Student: The target is single-stranded DNA-binding protein from Escherichia coli: MPTQVATEGRLAADPNTRRTTKGTNVTTAQLAVSLPCHGAEQPTTMWLYLISFGKQHEELAKHRKGDLILVHGNLQVNRYQDKYGQQKEGWQLLTQSIISSRTGR

The starting design is an 88-residue minibinder: DPKDQSGLTKKEEAEALYEVMMDLMHELLAAVAAAGGDPDKKEELDMMNWGVFNLYATAYQEAKEAGDKKGMAALQKENSEFMKKLQQ

The predicted pose of the binder on its target:
Amino acid sequence: MPTQVATEGRLAADPNTRRTTKGTNVTTAQLAVSLPCHGAEQPTTMWLYLISFGKQHEELAKHRKGDLILVHGNLQVNRYQDKYGQQKEGWQLLTQSIISSRTGR
Amino acid sequence: DPKDQSGLTKKEEAEALYEVMMDLMHELLAAVAAAGGDPDKKEELDMMNWGVFNLYATAYQEAKEAGDKKGMAALQKENSEFMKKLQQ
Repeated sequence: MPTQVATEGRLAADPNTRRTTKGTNVTTAQLAVSLPCHGAEQPTTMWLYLISFGKQHEELAKHRKGDLILVHGNLQVNRYQDKYGQQKEGWQLLTQSIISSRTGR
Repeated sequence: DPKDQSGLTKKEEAEALYEVMMDLMHELLAAVAAAGGDPDKKEELDMMNWGVFNLYATAYQEAKEAGDKKGMAALQKENSEFMKKLQQ
């Protein structure tokens, strides 16, 4: 059963769109999510790598760096080791819906 | 409007991500070569490498969920070859 997440975050860069040889459009982006952090007095940032296919790609692709968006999708985590041998985790969100706060009023 | 579904299977998503990953791998290798070891480019190249990793990991997980063992093997092979080239 996939873990679904809905969160608000800020785009760290303009989204990137690519088209495959079969005509599939894929848009990717980096989302900065401010989260309360137990053990800290200030929020921390969780970085999400956003991936959108099909019609969802158009909603993501129309945004720019700094835009505040609300996203919903399936959360994935993957582990890797950095060059010092330390275990790190990357978080990815396969989007199902995207709502721009610019257009939410 | 409930009609906004992508219509892609997990296998088709993995295949699309495979192509995007390959594009970014080629772009990163070209960028590394163009930088010629310039330390001012290190942070940019590290960010591109992070993008390649996220695409690889996501494509692999989706291929695994689709039971696409051929796709999983192709991804691992390309990532291994990429890492060898990156170390040159």

How does it sit?

Tutor: Its first helix runs from target F53 to R18, with binder L8 joining in from a loop. Its second helix lies across target strands bearing Y49, I51 and Y80. All structures and binding effects here are predicted rather than measured.

Student: What does E to D at position 13 do?

Tutor: Computed binding goes down sharply. In the first helix, E13 rests against target F53, whereas the mutant cannot be placed reliably. Aspartate keeps the charge, so the missing length may be what matters.

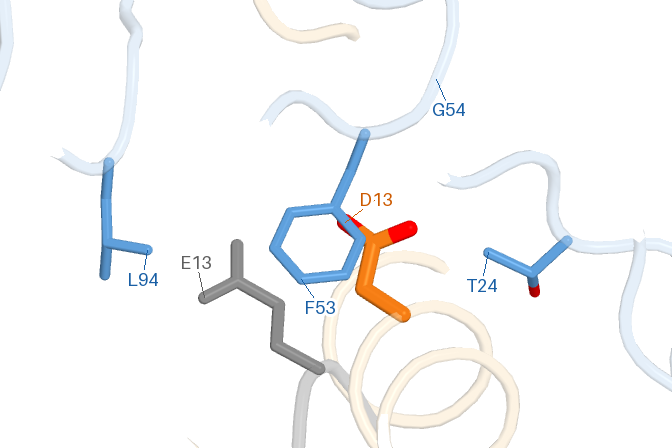
E to D at position 13, overlaid on the baseline pose near target F53, with the old side chain gray, the new orange and target residues blue. Here and below, any dashes link polar atoms that lie close in one sampled model; the text counts only contacts that most of the models share.

Student: And E to D at position 27?

Tutor: It is predicted to be tolerated, with no clear gain, so the baseline stays. Either acid forms a salt bridge with target R18, whose flexible side chain probably accommodates the shorter partner.

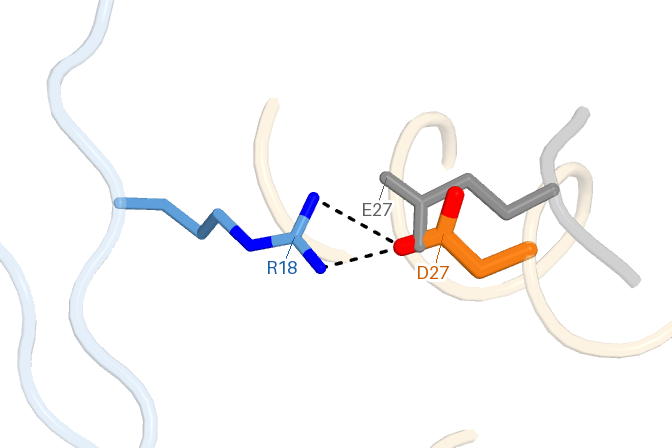
E to D at position 27, beside target R18.

Student: What about L to A at position 8?

Tutor: The modelled interaction gets weaker. Leucine reaches from the loop to target F53, while alanine makes no lasting contact, and binder Q61 also leaves target Q76. A methyl group seems too small to cover the ring.

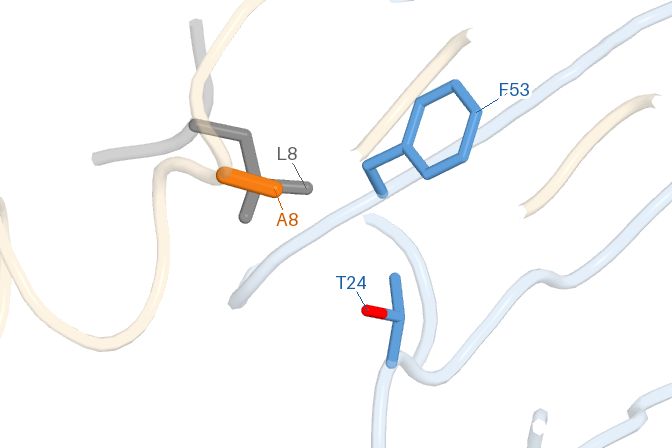
L to A at position 8, near target T24 and F53.

Student: How does T to W at position 58 fare?

Tutor: It underperforms in silico. Threonine, on the second helix, touches target I51; tryptophan touches target Q76, Q92 and L94 as well. The wider contact doesn't explain the decline, though the bulky ring may fit awkwardly.

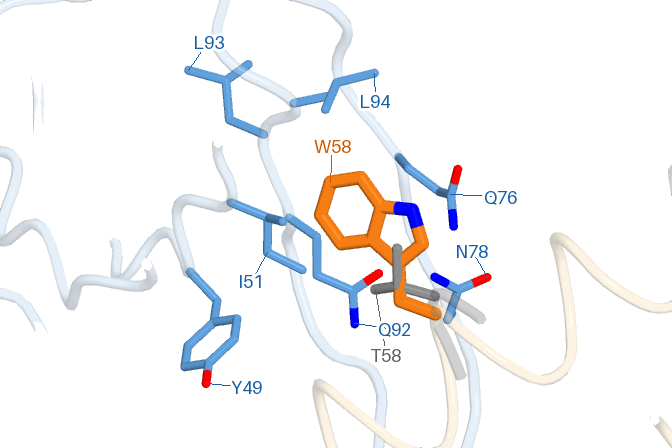
T to W at position 58, among target I51, Q76, Q92 and L94.

Student: What happens with L to Y at position 17?

Tutor: This mutation is predicted to destabilize the complex greatly. Both side chains reach from the first helix to target I51 and F53, so the contacts give no clear reason. Perhaps this nonpolar patch has no room for a rigid ring and its hydroxyl.

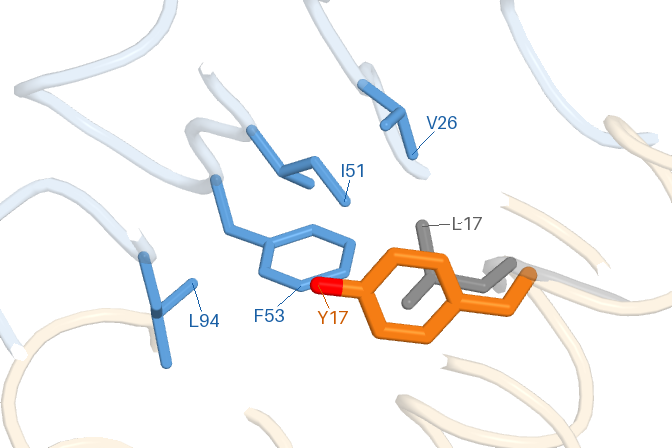
L to Y at position 17, facing target I51 and F53.

Student: And L to K at position 55?

Tutor: The modelled interaction gets much weaker. Leucine lies against target Y49, while lysine hydrogen-bonds to it. The binder shifts, its S6 meeting target F53 and its L17 leaving target I51. A charge is probably costly on this hydrophobic face of the second helix.

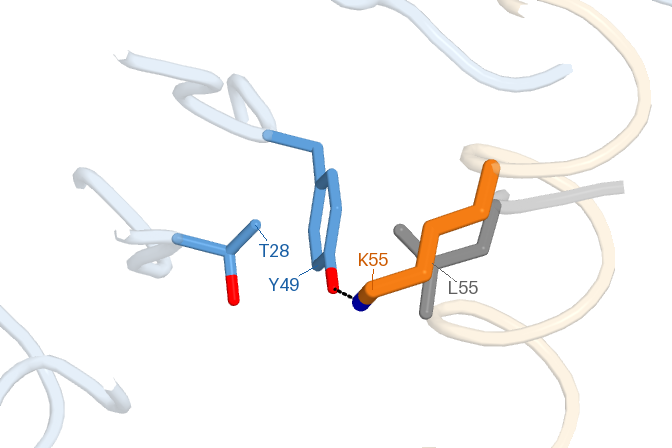
L to K at position 55, near target T28 and Y49.

Student: What comes of A to F at position 16?

Tutor: It is predicted to be severely damaging. Alanine sits against target T24, and with phenylalanine no dependable bound arrangement emerges. The first helix likely approaches too closely here to admit a ring.

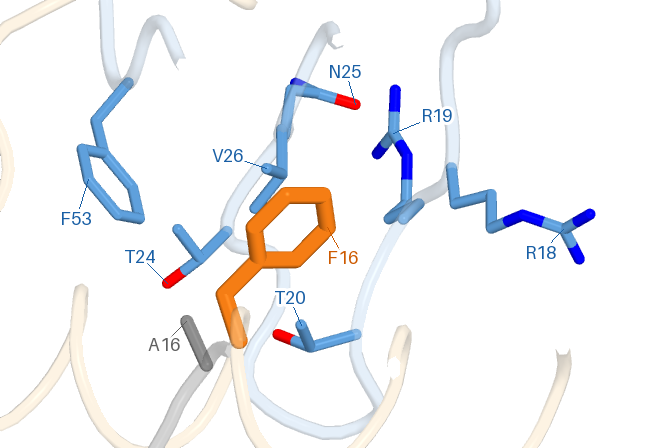
A to F at position 16, overlaid on the baseline pose near target T20, T24 and V26.

Student: How about S to N at position 6?

Tutor: Computed binding goes up, and this mutant becomes the baseline. Serine only grazes target G54, but asparagine settles against both that residue and target F53. Binder Q5 also gains a hydrogen bond to the backbone of target Q96, suggesting a better-seated loop.

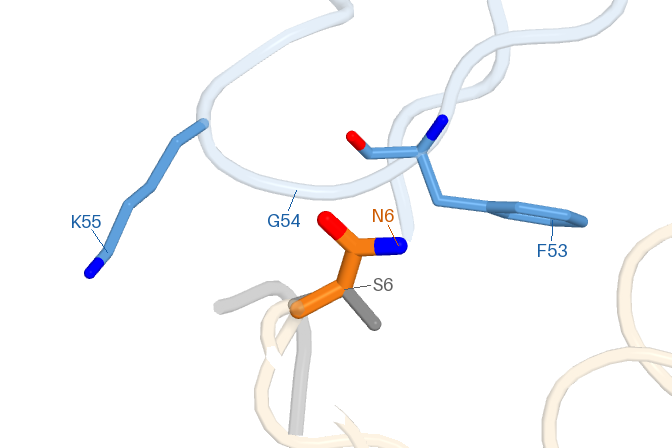
S to N at position 6, beside target F53 and G54.

Student: What does F to Q at position 53 of the binder do?

Tutor: It is predicted to stabilize the complex and is carried forward. Glutamine keeps phenylalanine's contact with target Y80, and its backbone now hydrogen-bonds to target N78. In the third helix, binder M83 meets target Q81, and binder Q87 bonds to the backbone of target D82. A slimmer, polar side chain may let both helices settle closer.

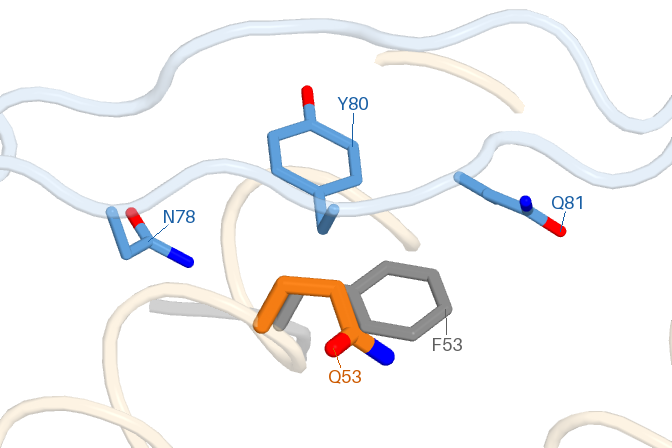
F to Q at binder position 53, near target N78, Y80 and Q81.

Student: And G to I at position 51 of the binder?

Tutor: That mutant underperforms the new baseline in silico. Glycine hardly reaches target Y49, while isoleucine contacts it and target Q30. Other contacts form too, but binder Q53 loses its bond to target N78, and binder L55 leaves target I51. The added bulk apparently rearranges the second helix's contacts at a net cost.

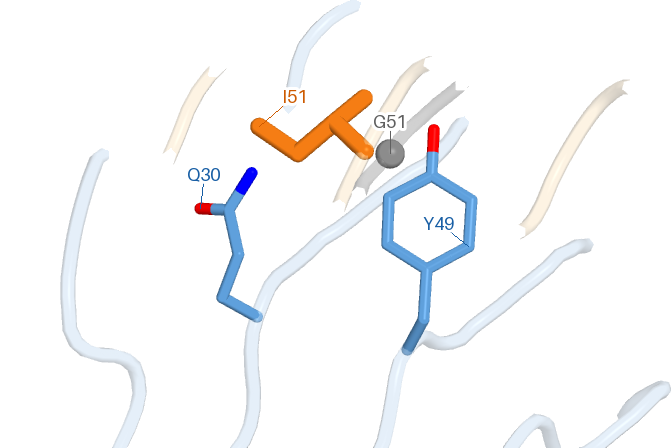
G to I at binder position 51, facing target Q30 and Y49.

Student: What about W to H at position 50?

Tutor: Computed binding goes down. Tryptophan spans target Q30, W47, L48, Y49 and Y80. Histidine keeps only Y80 and a hydrogen bond to Q30, and binder Q53 again loses its backbone bond. This broad, largely aromatic surface seems to need the larger ring.

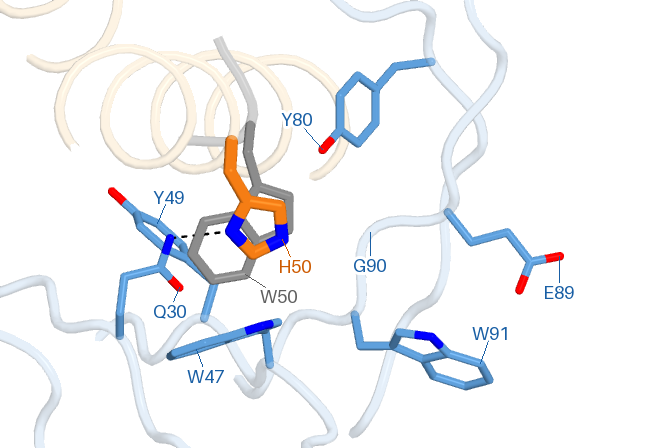
W to H at position 50, among target Q30, W47, Y49 and Y80.

Student: How does L to D at position 17 turn out?

Tutor: It is predicted to be damaging. Aspartate still touches target F53, as leucine does, though binder M83 parts from target Q81. A carboxylate presumably gives up water for little return beside that ring. With the tyrosine result, this suggests a preference for a medium-sized nonpolar residue.

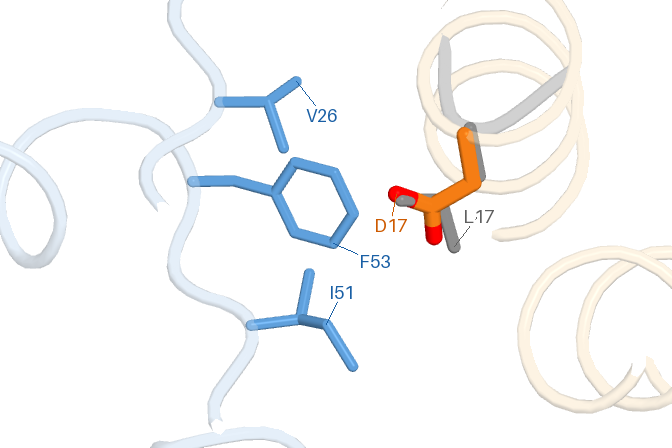
L to D at position 17, near target V26, I51 and F53.

Student: And L to Y at position 8?

Tutor: Computed binding is about level, so leucine stays. Tyrosine retains the contact with target F53 and adds target T24. Considering alanine too, reaching the ring appears to matter more than extending beyond it.

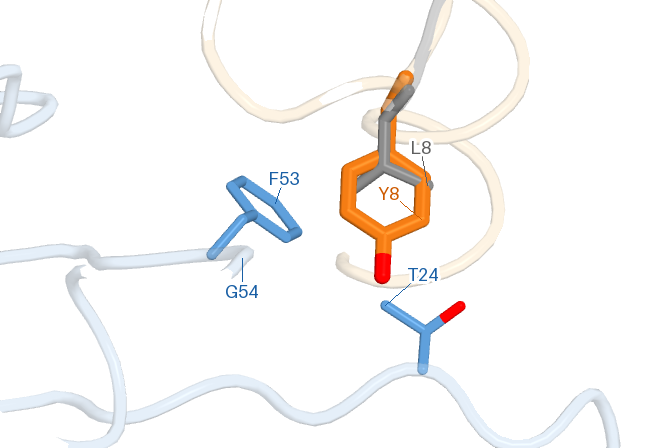
L to Y at position 8, beside target T24 and F53.

Student: What follows from L to D at position 24?

Tutor: The modelled interaction gets far weaker. Leucine leans on target R18, whereas aspartate hydrogen-bonds to target Y49 instead. Binder E27 loses its salt bridge to that arginine, and binder Q5 and Q53 lose hydrogen bonds. Leucine may hold the arginine's hydrocarbon stem in place, which a short acid would do poorly.

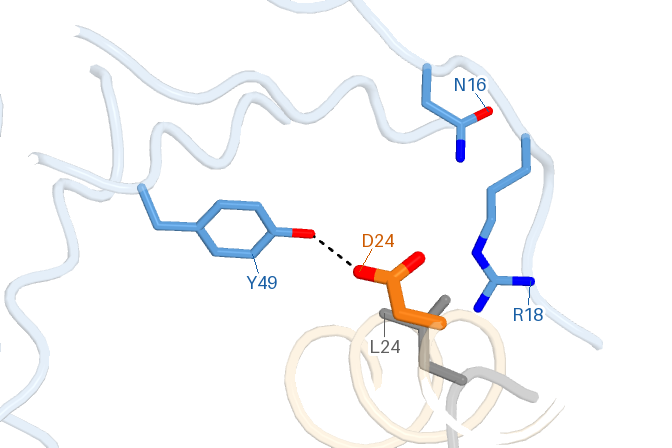
L to D at position 24, near target R18 and Y49.

Student: How about N to S at position 54?

Tutor: This mutant outperforms the baseline in silico and replaces it. Both residues touch target Y49 and Q92 and hydrogen-bond to the latter, while binder Q61 loses contact with target Q76. That leaves the gain unexplained, although serine may make the same bond with less crowding.

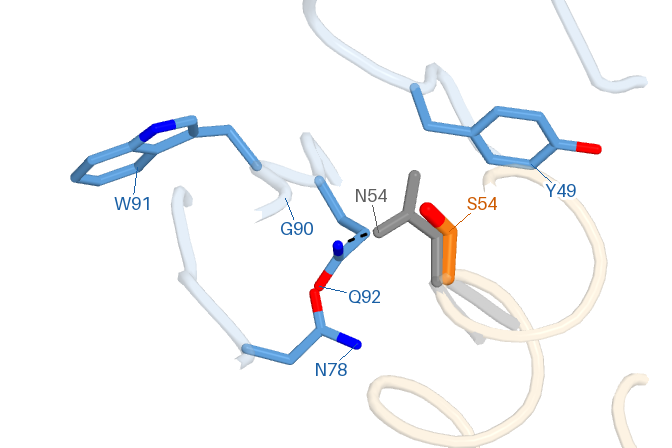
N to S at position 54, among target Y49, N78 and Q92.

Student: What does Q to L at position 53 of the binder do?

Tutor: It is predicted to destabilize the complex. Leucine still touches target Y80, but the backbone bond to target N78 disappears, as does binder N49's bond to the backbone of target Q81. Phenylalanine also lacks the N78 bond, so glutamine may support a backbone placement that these nonpolar residues do not.

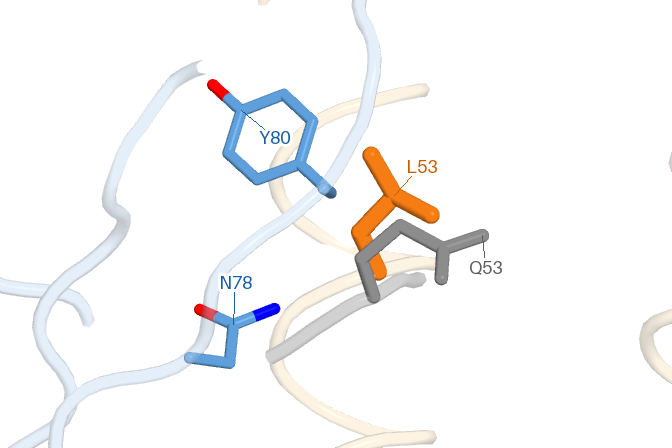
Q to L at binder position 53, beside target N78 and Y80.

Student: And L to Y at position 86?

Tutor: The modelled interaction is essentially unchanged, and the baseline stands. Either residue, on the third helix, rests against target K83 and bonds to it through the binder's backbone, which probably makes side-chain identity less important.

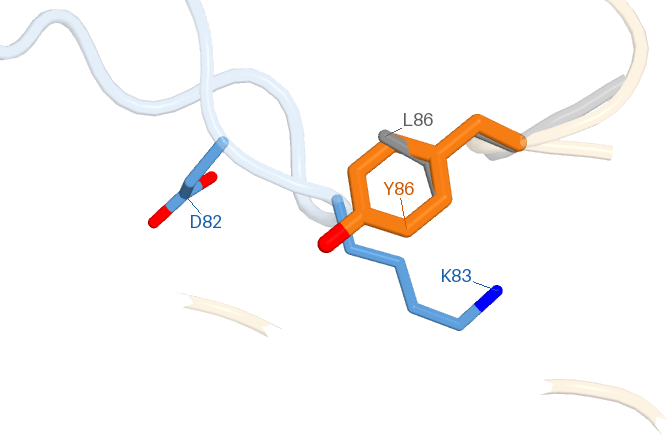
L to Y at position 86, near target D82 and K83.

Student: Which design is best overall?

Tutor: The one combining S to N at position 6, F to Q at position 53 and N to S at position 54. It far outperforms the start in silico, with a confidently predicted interface: DPKDQNGLTKKEEAEALYEVMMDLMHELLAAVAAAGGDPDKKEELDMMNWGVQSLYATAYQEAKEAGDKKGMAALQKENSEFMKKLQQ

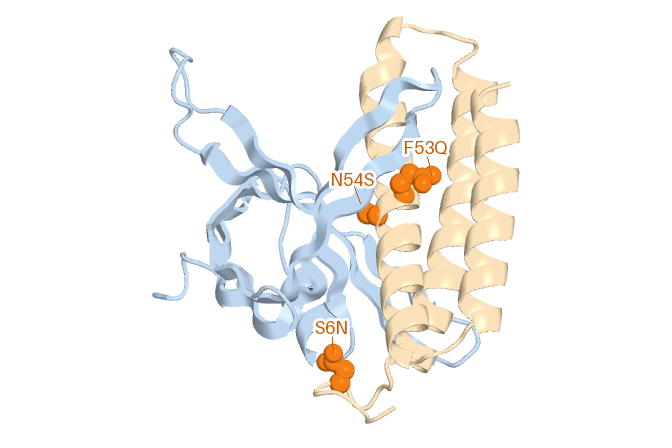
The final complex, with the target pale blue, the binder pale orange and side chains that differ from the start as orange spheres.

Student: What does this target want from a binder?

Tutor: Around target F53, the predictions favor side chains with enough reach: asparagine at binder position 6, leucine or tyrosine at 8, glutamate at 13 and leucine at 17, with a small alanine at 16 against target T24. At target R18, they favor leucine at binder position 24 alongside either acid at 27.

On the binder's second helix, they favor tryptophan at 50 across the aromatic surface, leucine at 55 over target Y49 and I51, polar glutamine at 53, and a small hydrogen-bonding serine at 54.

They disfavor large side chains at binder positions 16, 51 and 58, tyrosine at 17, shorter ones at 8, 13 and 50, and charges replacing the leucines at 17, 24 and 55. Extra contacts alone do not ensure better computed binding; size and polarity must suit the site.